Tuning a nanobody against a Tenacibaculum DUF1493 protein

The starting design is a 124-residue nanobody modelled against a helical surface of a DUF1493 family protein from Tenacibaculum, possibly just one domain of it. Nothing here is measured: every structure and outcome is a computational prediction.

Target: METITNIEFIKFIESFSGNYNFVFTRSTLLENDLGITGDDGCDFIKEYAIVFSVDISEFLPSKYFYPEPSLWRSFRNIKIQPLTLGDLENGIIQGYLK

Starting nanobody: DVQLVESGGGLVHPGGSLRLSCAASGRTFSIKGMGWFRQAPGKDREFVAAIYWEIGKTYYADSVQGRFTISRDNDKNSVYLQMNSLKPEDTAVYYCAAARKISGLREPGKYNYWGRGTQVTVSS

Predicted complex (target, then binder):
């Protein structure tokens, strides 16, 4: 169980979304645990890339964040992939996120 | 509920330096980012520099990278722009701005509070 220890990354998350009552881990989910999704998810990744100098040129937001929520949410589930804080921490270490 | 006051503008020769200051007052605990923008006559307001308040990271427009430095003084609720190696192209009114969210600090439309601006003129 790997706790997030990058203080700058923790402060970034809290500056974006506010404070949480739990400790962040590498398994913490951006959408399901932190509530960061949709347009907020796209904005989060853009700021993350700037703050941490991460190349996101190959990152596909539609793979990880639901499209505009209104009408299409009442139909079939759209499958998206989970995005964890561990994935983002790896992106900081590697310098890119896909 | 947040007031921003810029100072430090003026006239300098090319290659000179100026230091702009921006003092914030009012409900400053809500500020998550601050930035500097500039507007030359007949042009759109353009991004110069930003600071992510809580984390202290800075970001610069390509045109000023390496010449300008944004910094903060948390105790005085102030942000500064040190401008070195000034060029005639840097001539503009410089505006301090503050945002309640760190989303889009390079975009003027994302800032909630603005100063009145201070003139910087770089001329022989």
């Amino acid at each position: 169980m790997e706790t997030i220890t990058n203080i700058e990354f923790i402060k970034f998350i809290e500056s974006f979304s506010g404070n949480y009552n739990f400790v962040f881990t590498r398994s913490t989910l951006l959408e399901n645990d932190l509530g960061i999704t949709g347009d907020d998810g796209c904005d989060f990744i853009k700021e993350y890339a700037i703050v941490f100098s991460v190349d996101i040129s190959e990152f596909l937001p539609s793979k990880y964040f639901y499209p505009e929520p209104s009408l299409w949410r009442s139909f079939r589930n759209i499958k998206i992939q989970p995005l964890t804080l561990g994935d983002l921490e790896n992106g900081i270490i590697q310098g890119y996120l896909k | 509920d947040v007031q921003l006051v810029e100072s430090g503008g003026g006239l300098v020769h090319p290659g000179g330096s100026l230091r702009l200051s921006c003092a914030a007052s009012g409900r400053t605990f809500s500020i998550k980012g601050m930035g500097w923008f500039r507007q030359a006559p007949g042009k759109d307001r353009e991004f110069v520099a930003a600071i992510y308040w809580e984390i202290g990271k800075t970001y610069y427009a390509d045109s000023v990278q390496g010449r300008f430095t944004i910094s903060r003084d948390n105790d005085k609720n102030s942000v500064y722009l040190q401008m070195n190696s000034l060029k005639p192209e840097d001539t503009a009114v410089y505006y301090c701005a503050a945002a309640r969210k760190i989303s889009g600090l390079r975009e003027p439309g994302k800032y909630n509070y603005w100063g009145r601006g201070t003139q910087v003129t770089v001329s022989s």

Residues are numbered sequentially along each chain, without an antibody numbering scheme. In the binder's CDR2, Tyr52 hydrogen-bonds to target Glu47 and joins Ile55, Lys57 and Tyr59 in covering a patch formed by target Lys11, Phe12, Ile50 and Val51. In CDR3, Ile102 rests on target Phe12, Ser15 and Phe16, while Ser103, Gly104 and Arg106 make polar contacts with target Asp43 or Glu47. Each candidate applies binder substitutions to the best design so far, the incumbent.

1. Problem: Does Lys32Phe/Ser103Phe strengthen the binder's hold on the target? Solution: No, predicted binding gets much weaker. Lys32 in CDR1 only grazes target Ser15, while Ser103 in CDR3 touches target Phe16 and hydrogen-bonds to Asp43. The candidate has no reliable pose. Phenylalanine cannot supply serine's hydrogen bond, and either ring might crowd the interface.

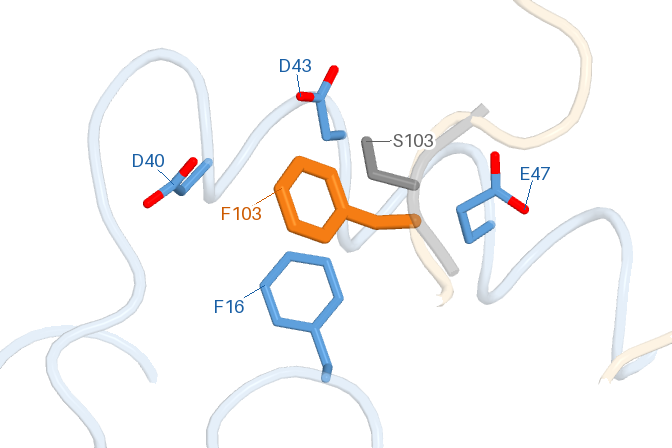
Ser103Phe near target Phe16, Asp40, Asp43 and Glu47, with the old side chain gray, the new one orange and target residues blue. Only one of the repeated predictions is pictured each time, with dashes for its possible hydrogen bonds; the description keeps to bonds found in a majority of the models.

2. Problem: Does Tyr52His/Ile102Asn improve binding, or is it a liability? Solution: It's a major predicted liability. Tyr52 lies on target Ile50 and Val51, and Ile102 on target Phe12 and Phe16. Both replacements offer less hydrophobic surface, which may be why the candidate finds no convincing placement, though their effects cannot be separated.

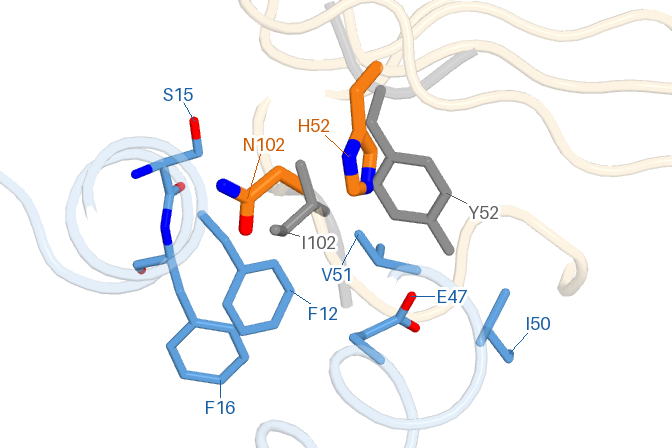
Tyr52His/Ile102Asn overlaid on the incumbent's pose, near target Phe12, Phe16, Glu47 and Val51.

3. Problem: After Ile102Leu, how well does this binder bind? Solution: Far less well, the prediction says. The CDR3 fit against target Phe12, Ser15 and Phe16 gives way to uncertain docking. Leucine matches isoleucine in size and greasiness but branches farther from the backbone, so shape seems to matter here.

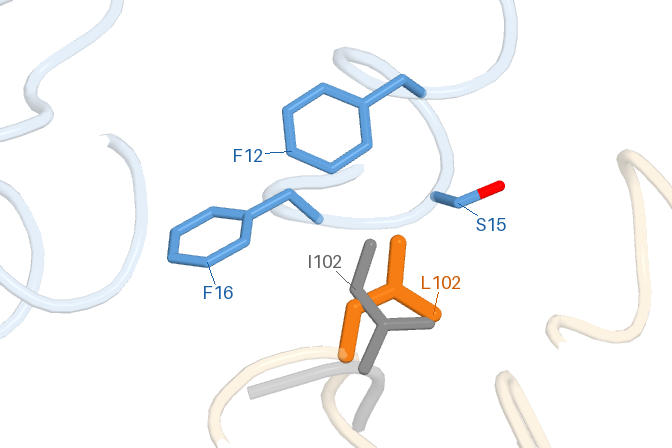
Ile102Leu beside target Phe12, Ser15 and Phe16.

4. Problem: Does Ile102Lys tighten the binder's grip? Solution: No, computed binding weakens sharply. No dependable pose remains. Lysine brings a flexible, charged chain to where isoleucine meets the target's two phenylalanines, probably a poor place to bury a charge.

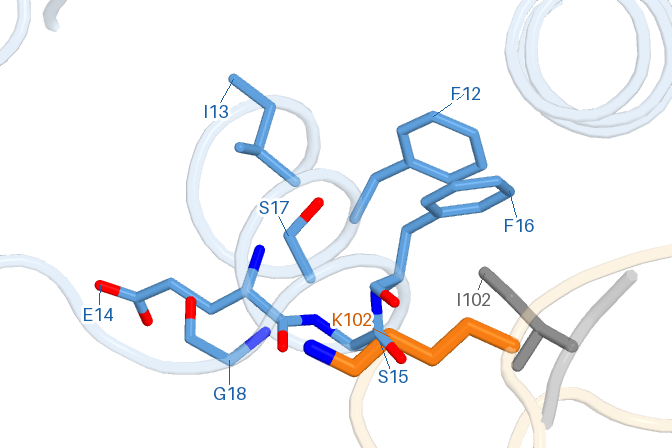
Ile102Lys overlaid on the incumbent's pose, beside target Phe12 through Gly18.

5. Problem: Is Ile102Val an improvement or a liability? Solution: It greatly improves predicted binding, and the candidate becomes the incumbent. Val102 keeps the contacts with target Phe12, Ser15 and Phe16 and adds a backbone-to-backbone hydrogen bond with Ser15. Binder Lys32, Glu54 and Ile55 gain packing against target Ser15, Lys11 and Glu8, respectively, although Ser103, Gly104 and Arg106 lose their polar links to target Asp43 and Glu47. Valine retains isoleucine's branch next to the backbone with one carbon fewer, which may let CDR3 settle closer in this design.

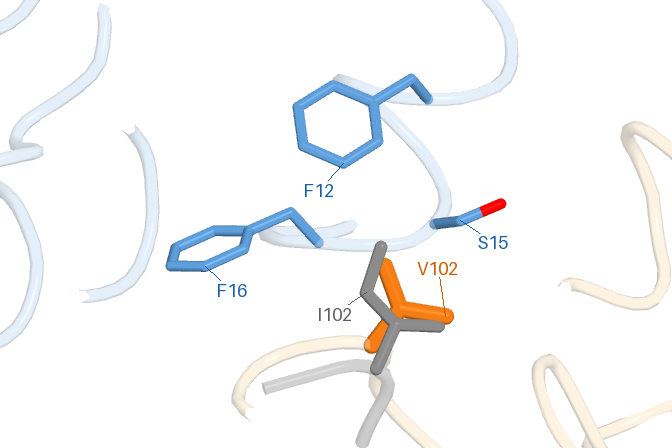
Ile102Val against target Phe12, Ser15 and Phe16.

6. Problem: How well does the binder bind after Ile55Val? Solution: It is expected to bind far less well. Ile55 in CDR2 reaches target Glu8, Phe12 and Val51; with valine, the pose is unresolved. The same trim that helps at position 102 may here leave the side chain too short to fill its space.

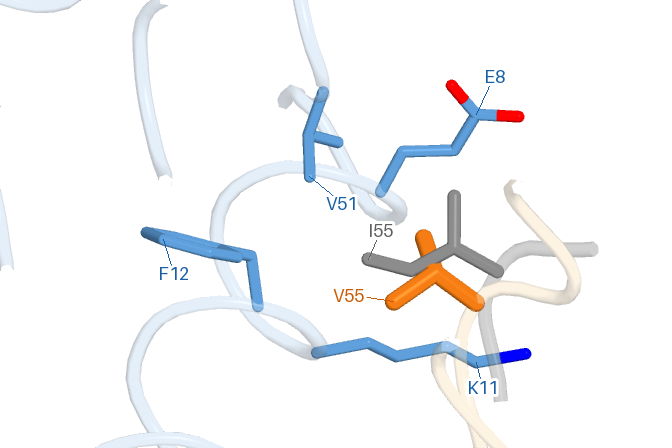
Ile55Val among target Glu8, Lys11, Phe12 and Val51.

7. Problem: Does Ile55Val/Lys101Arg strengthen binding? Solution: No, modelled binding is much weaker. Ile55 is shortened again, while Lys101 in CDR3 previously just brushes target Ser15 and Phe16. The candidate cannot be placed with confidence. Since Ile55Val does this alone, we learn only that arginine fails to rescue it.

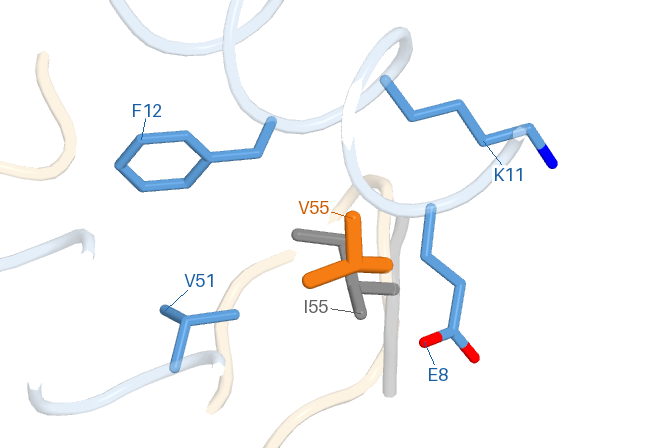
Ile55Val near target Glu8, Lys11, Phe12 and Val51.

8. Problem: Does Leu105His/Arg106Lys help binding or hurt it? Solution: It hurts badly in the prediction. In CDR3, Leu105 makes only glancing contact with target Glu47, and Arg106 leans on target Ile50. The candidate has no settled pose. Histidine is more polar than leucine and lysine lacks arginine's flat tip, so either could disturb the loop's packing.

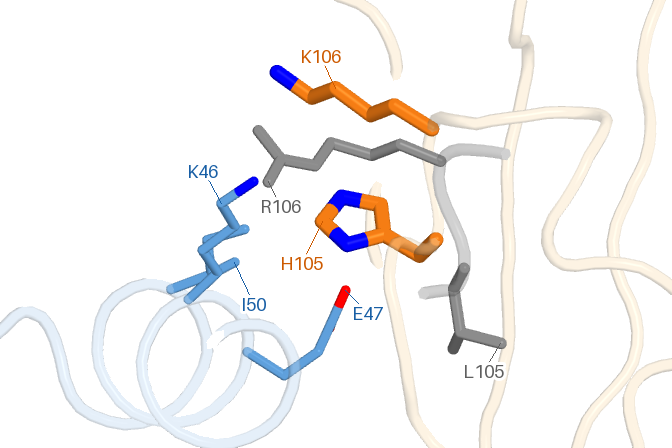
Leu105His/Arg106Lys near target Lys46, Glu47 and Ile50.

9. Problem: After Ile31Leu, how well does this binder bind? Solution: Probably less well than before, by the prediction. Neither side chain at this CDR1 position keeps a steady contact with the target, so the contacts do not explain the decline. An effect on loop shape is possible.

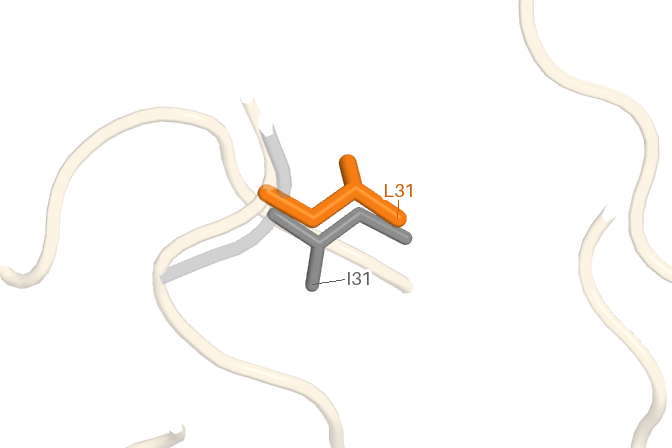
Ile31Leu, with no target residue close enough to draw.

10. Problem: Does Lys110His give the binder a firmer hold? Solution: No, the predicted hold is far weaker. Lys110 in CDR3 forms a salt bridge with target Asp43, whereas the histidine candidate lacks a trustworthy pose. Histidine is shorter and mostly uncharged at neutral pH, so it is likely a poor partner for that aspartate.

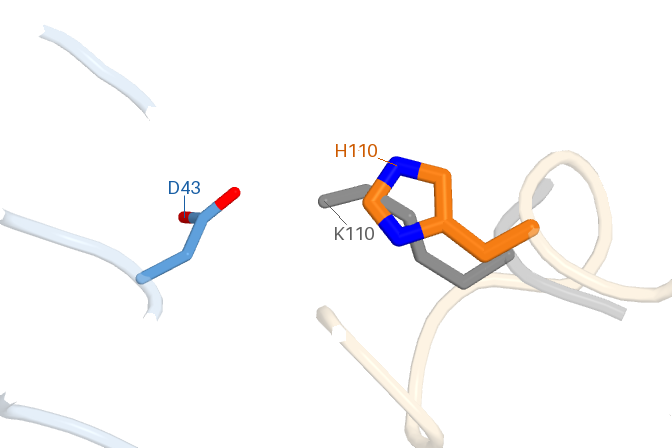
Lys110His beside target Asp43.

11. Problem: Does Tyr52Trp/Val102Thr improve binding, or is it a liability? Solution: It's a severe computed liability. Tyr52's fit against target Glu47, Ile50 and Val51 and Val102's against Phe12, Ser15 and Phe16 give way to an uncertain arrangement. Tryptophan is bulkier and lacks tyrosine's hydroxyl, while threonine puts a polar group beside aromatic rings. Either could be responsible.

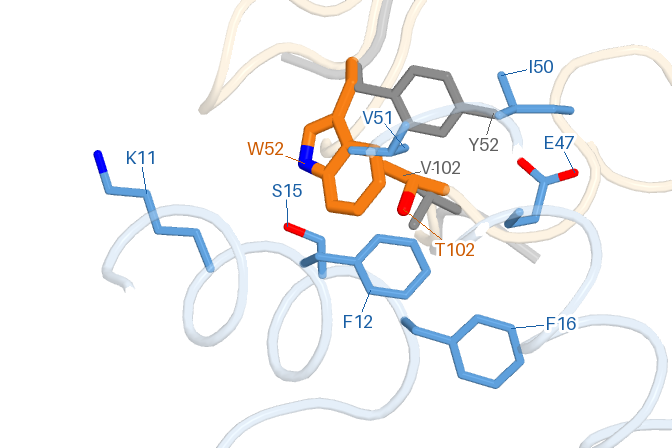
Tyr52Trp/Val102Thr overlaid on the incumbent's pose, near target Phe12, Phe16, Glu47 and Val51.

12. Problem: How well does the binder bind with Tyr52Asp/Arg106Gly? Solution: Much less well, according to the model. Both original side chains touch target Ile50, and Tyr52 also hydrogen-bonds to Glu47. No credible pose emerges afterward. The pair strips away packing surface and could set one negative charge against another, both plausible costs.

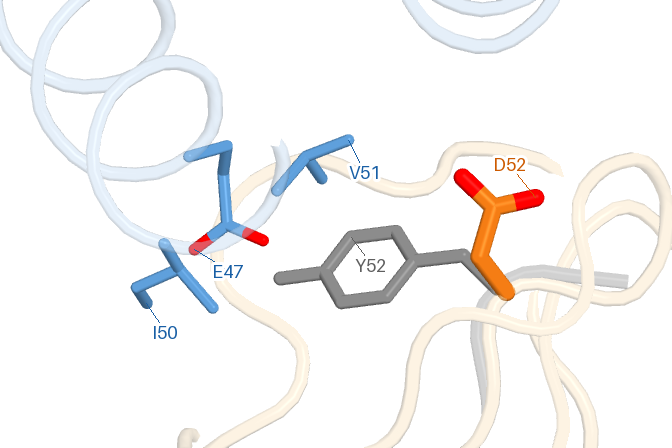
Tyr52Asp overlaid on the incumbent's pose, near target Glu47, Ile50 and Val51.

13. Problem: Does Lys101Arg/Ser103Arg strengthen the binder's hold? Solution: Yes, it strengthens predicted binding, and both substitutions enter the incumbent. Where Lys101 only skims the target, Arg101 lies against Phe16 and Ser17. Arg103 keeps serine's contact with target Phe16, adding a hydrogen bond to its backbone and a salt bridge with Asp40. Binder Leu105 also gains a backbone hydrogen bond to target Glu47. Arginine's reach and charge seem suited to this acidic edge, though the credit belongs to the pair.

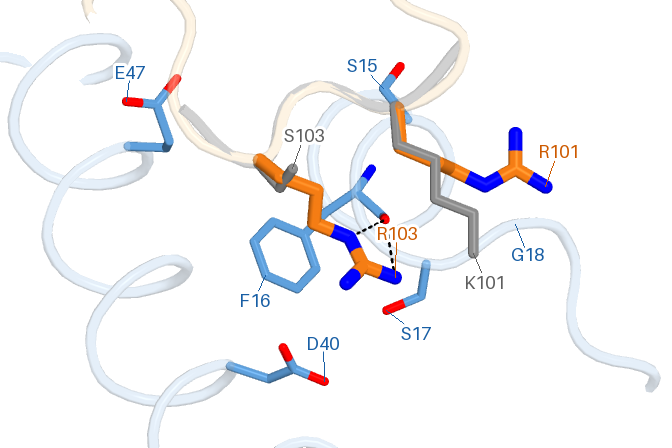
Lys101Arg/Ser103Arg near target Phe16, Ser17 and Asp40.

14. Problem: Is Phe29Asp/Tyr59Asn a benefit or a liability? Solution: It improves modelled binding, and both substitutions carry forward. Position 29 in CDR1 has no lasting target contact before or after, and Asn59 in CDR2 touches target Ile50 just as tyrosine does. Two aromatics become small polar residues, but the contacts do not reveal why that helps or which one matters.

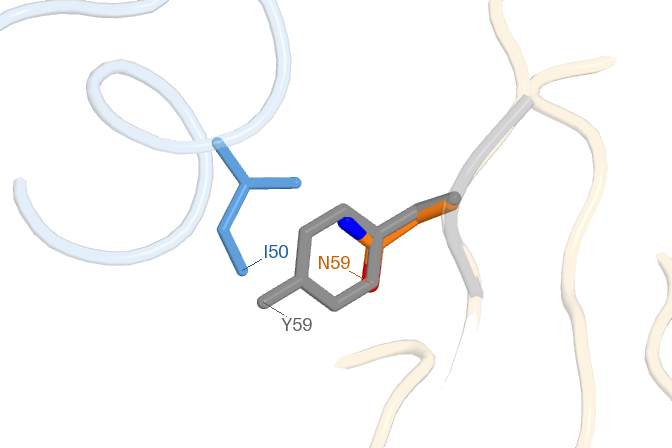
Tyr59Asn beside target Ile50.

15. Problem: After Tyr52Phe, how well does this binder bind? Solution: Less well than before, in the prediction. Removing the hydroxyl removes the hydrogen bond to target Glu47. The ring keeps target Val51 but trades Glu47 and Ile50 for Phe12, while binder Val102 leaves target Phe12 and Phe16 and meets Glu47. The hydroxyl appears to help hold both loops in register.

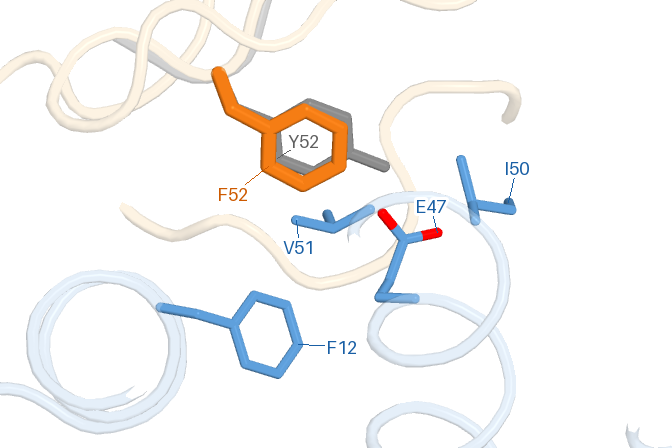
Tyr52Phe among target Phe12, Glu47, Ile50 and Val51.

16. Problem: Does Arg103Asn/Gly104Tyr strengthen binding? Solution: No, predicted binding gets weaker. Asn103 still touches target Phe16 but loses the bond to its backbone and the Asp40 salt bridge, both of which binder Arg101 takes over. Unlike the glycine, which hardly reaches the target, Tyr104 contacts Asp43, Lys46 and Ile50 and makes a backbone hydrogen bond to Glu47. Yet binder Tyr52, Glu54 and Arg101 lose packing on target Ile50, Lys11 and Phe16, respectively. The new contacts may come at the expense of the overall fit.

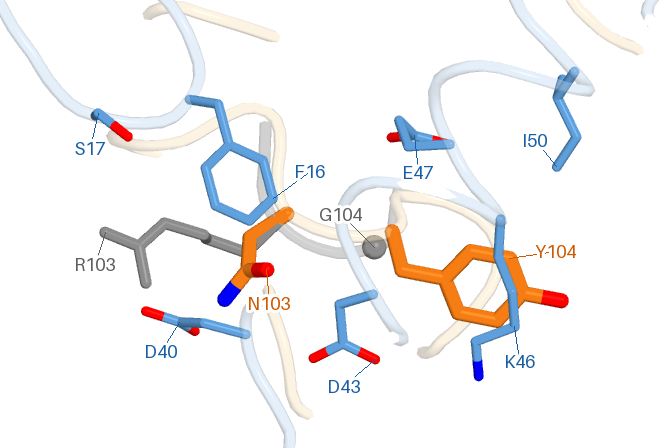
Arg103Asn/Gly104Tyr near target Phe16, Asp40, Asp43, Glu47 and Ile50.

17. Problem: Does Glu54His/Arg103Met improve binding, or is it a liability? Solution: It's a large predicted liability. Glu54 in CDR2 sits against target Lys11, while histidine only brushes Lys11 and Ser15. Met103 keeps the packing on target Phe16 but loses arginine's hydrogen bond and salt bridge. Binder Arg101 and Gly104 gain hydrogen bonds, while Tyr52 slips off target Ile50 and Arg101 off Ser17. Each substitution removes a charge complementary to its target neighbor, so both may contribute.

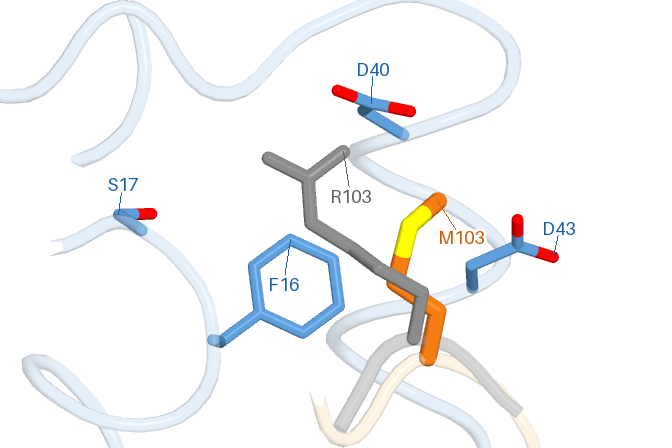
Arg103Met near target Phe16, Ser17, Asp40 and Asp43.

18. Problem: How well does the binder bind after Asp29Ser/Val102Ile? Solution: It is predicted to bind about as well as before, and the incumbent stays. Position 29 still makes no steady target contact. Ile102 matches valine's packing on target Phe12, Ser15 and Phe16, and even its backbone hydrogen bond with Ser15. Valine's earlier advantage may therefore depend on the surrounding sequence, unless Ser29 masks a cost.

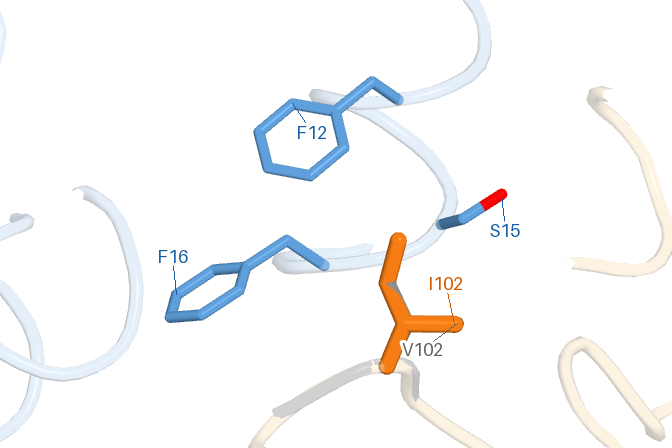
Val102Ile against target Phe12, Ser15 and Phe16.

The best design overall is candidate 14, carrying Phe29Asp/Tyr59Asn/Lys101Arg/Ile102Val/Ser103Arg. It has a confidently modelled interface and is predicted to bind far better than the starting nanobody.

Final nanobody: DVQLVESGGGLVHPGGSLRLSCAASGRTDSIKGMGWFRQAPGKDREFVAAIYWEIGKTNYADSVQGRFTISRDNDKNSVYLQMNSLKPEDTAVYYCAAARRVRGLREPGKYNYWGRGTQVTVSS

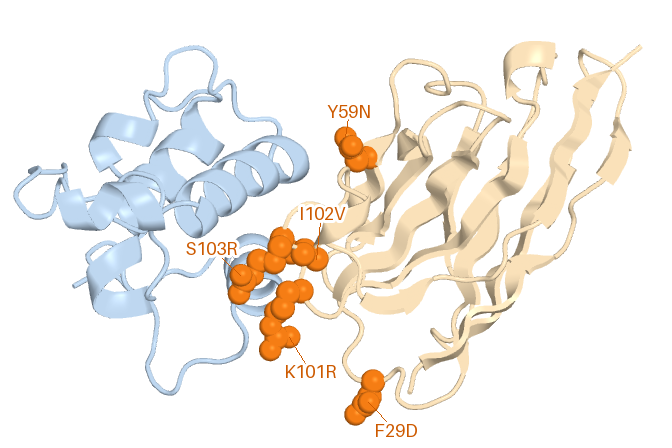
The final complex, with the target pale blue, the binder pale orange and side chains that differ from the start as orange spheres.

What does this target want from a binder? The predictions favor closely fitted packing on target Phe12, Phe16, Ile50 and Val51. Binder position 102 does best with a hydrophobic side chain branched next to the backbone: valine or, in the later setting, isoleucine. Position 55 favors isoleucine's reach over valine, and position 52 favors tyrosine, whose ring packs while its hydroxyl bonds to target Glu47.

Around that core, the predictions favor complementary charge: binder Lys110 for target Asp43, and the Arg101/Arg103 pair along target Phe16, Ser17 and Asp40. Glu54 beside target Lys11 fits this pattern, though it is never changed alone. Positions 29 and 59 need not be aromatic.

The computed results argue against leucine or lysine at 102, shortening Ile55, removing Tyr52's hydroxyl and replacing Lys110 with histidine. Both candidates that give up Arg103 also fare worse, each alongside another substitution. Even swaps that look conservative can be costly here, including Ile31Leu, which makes no steady contact with the target at all.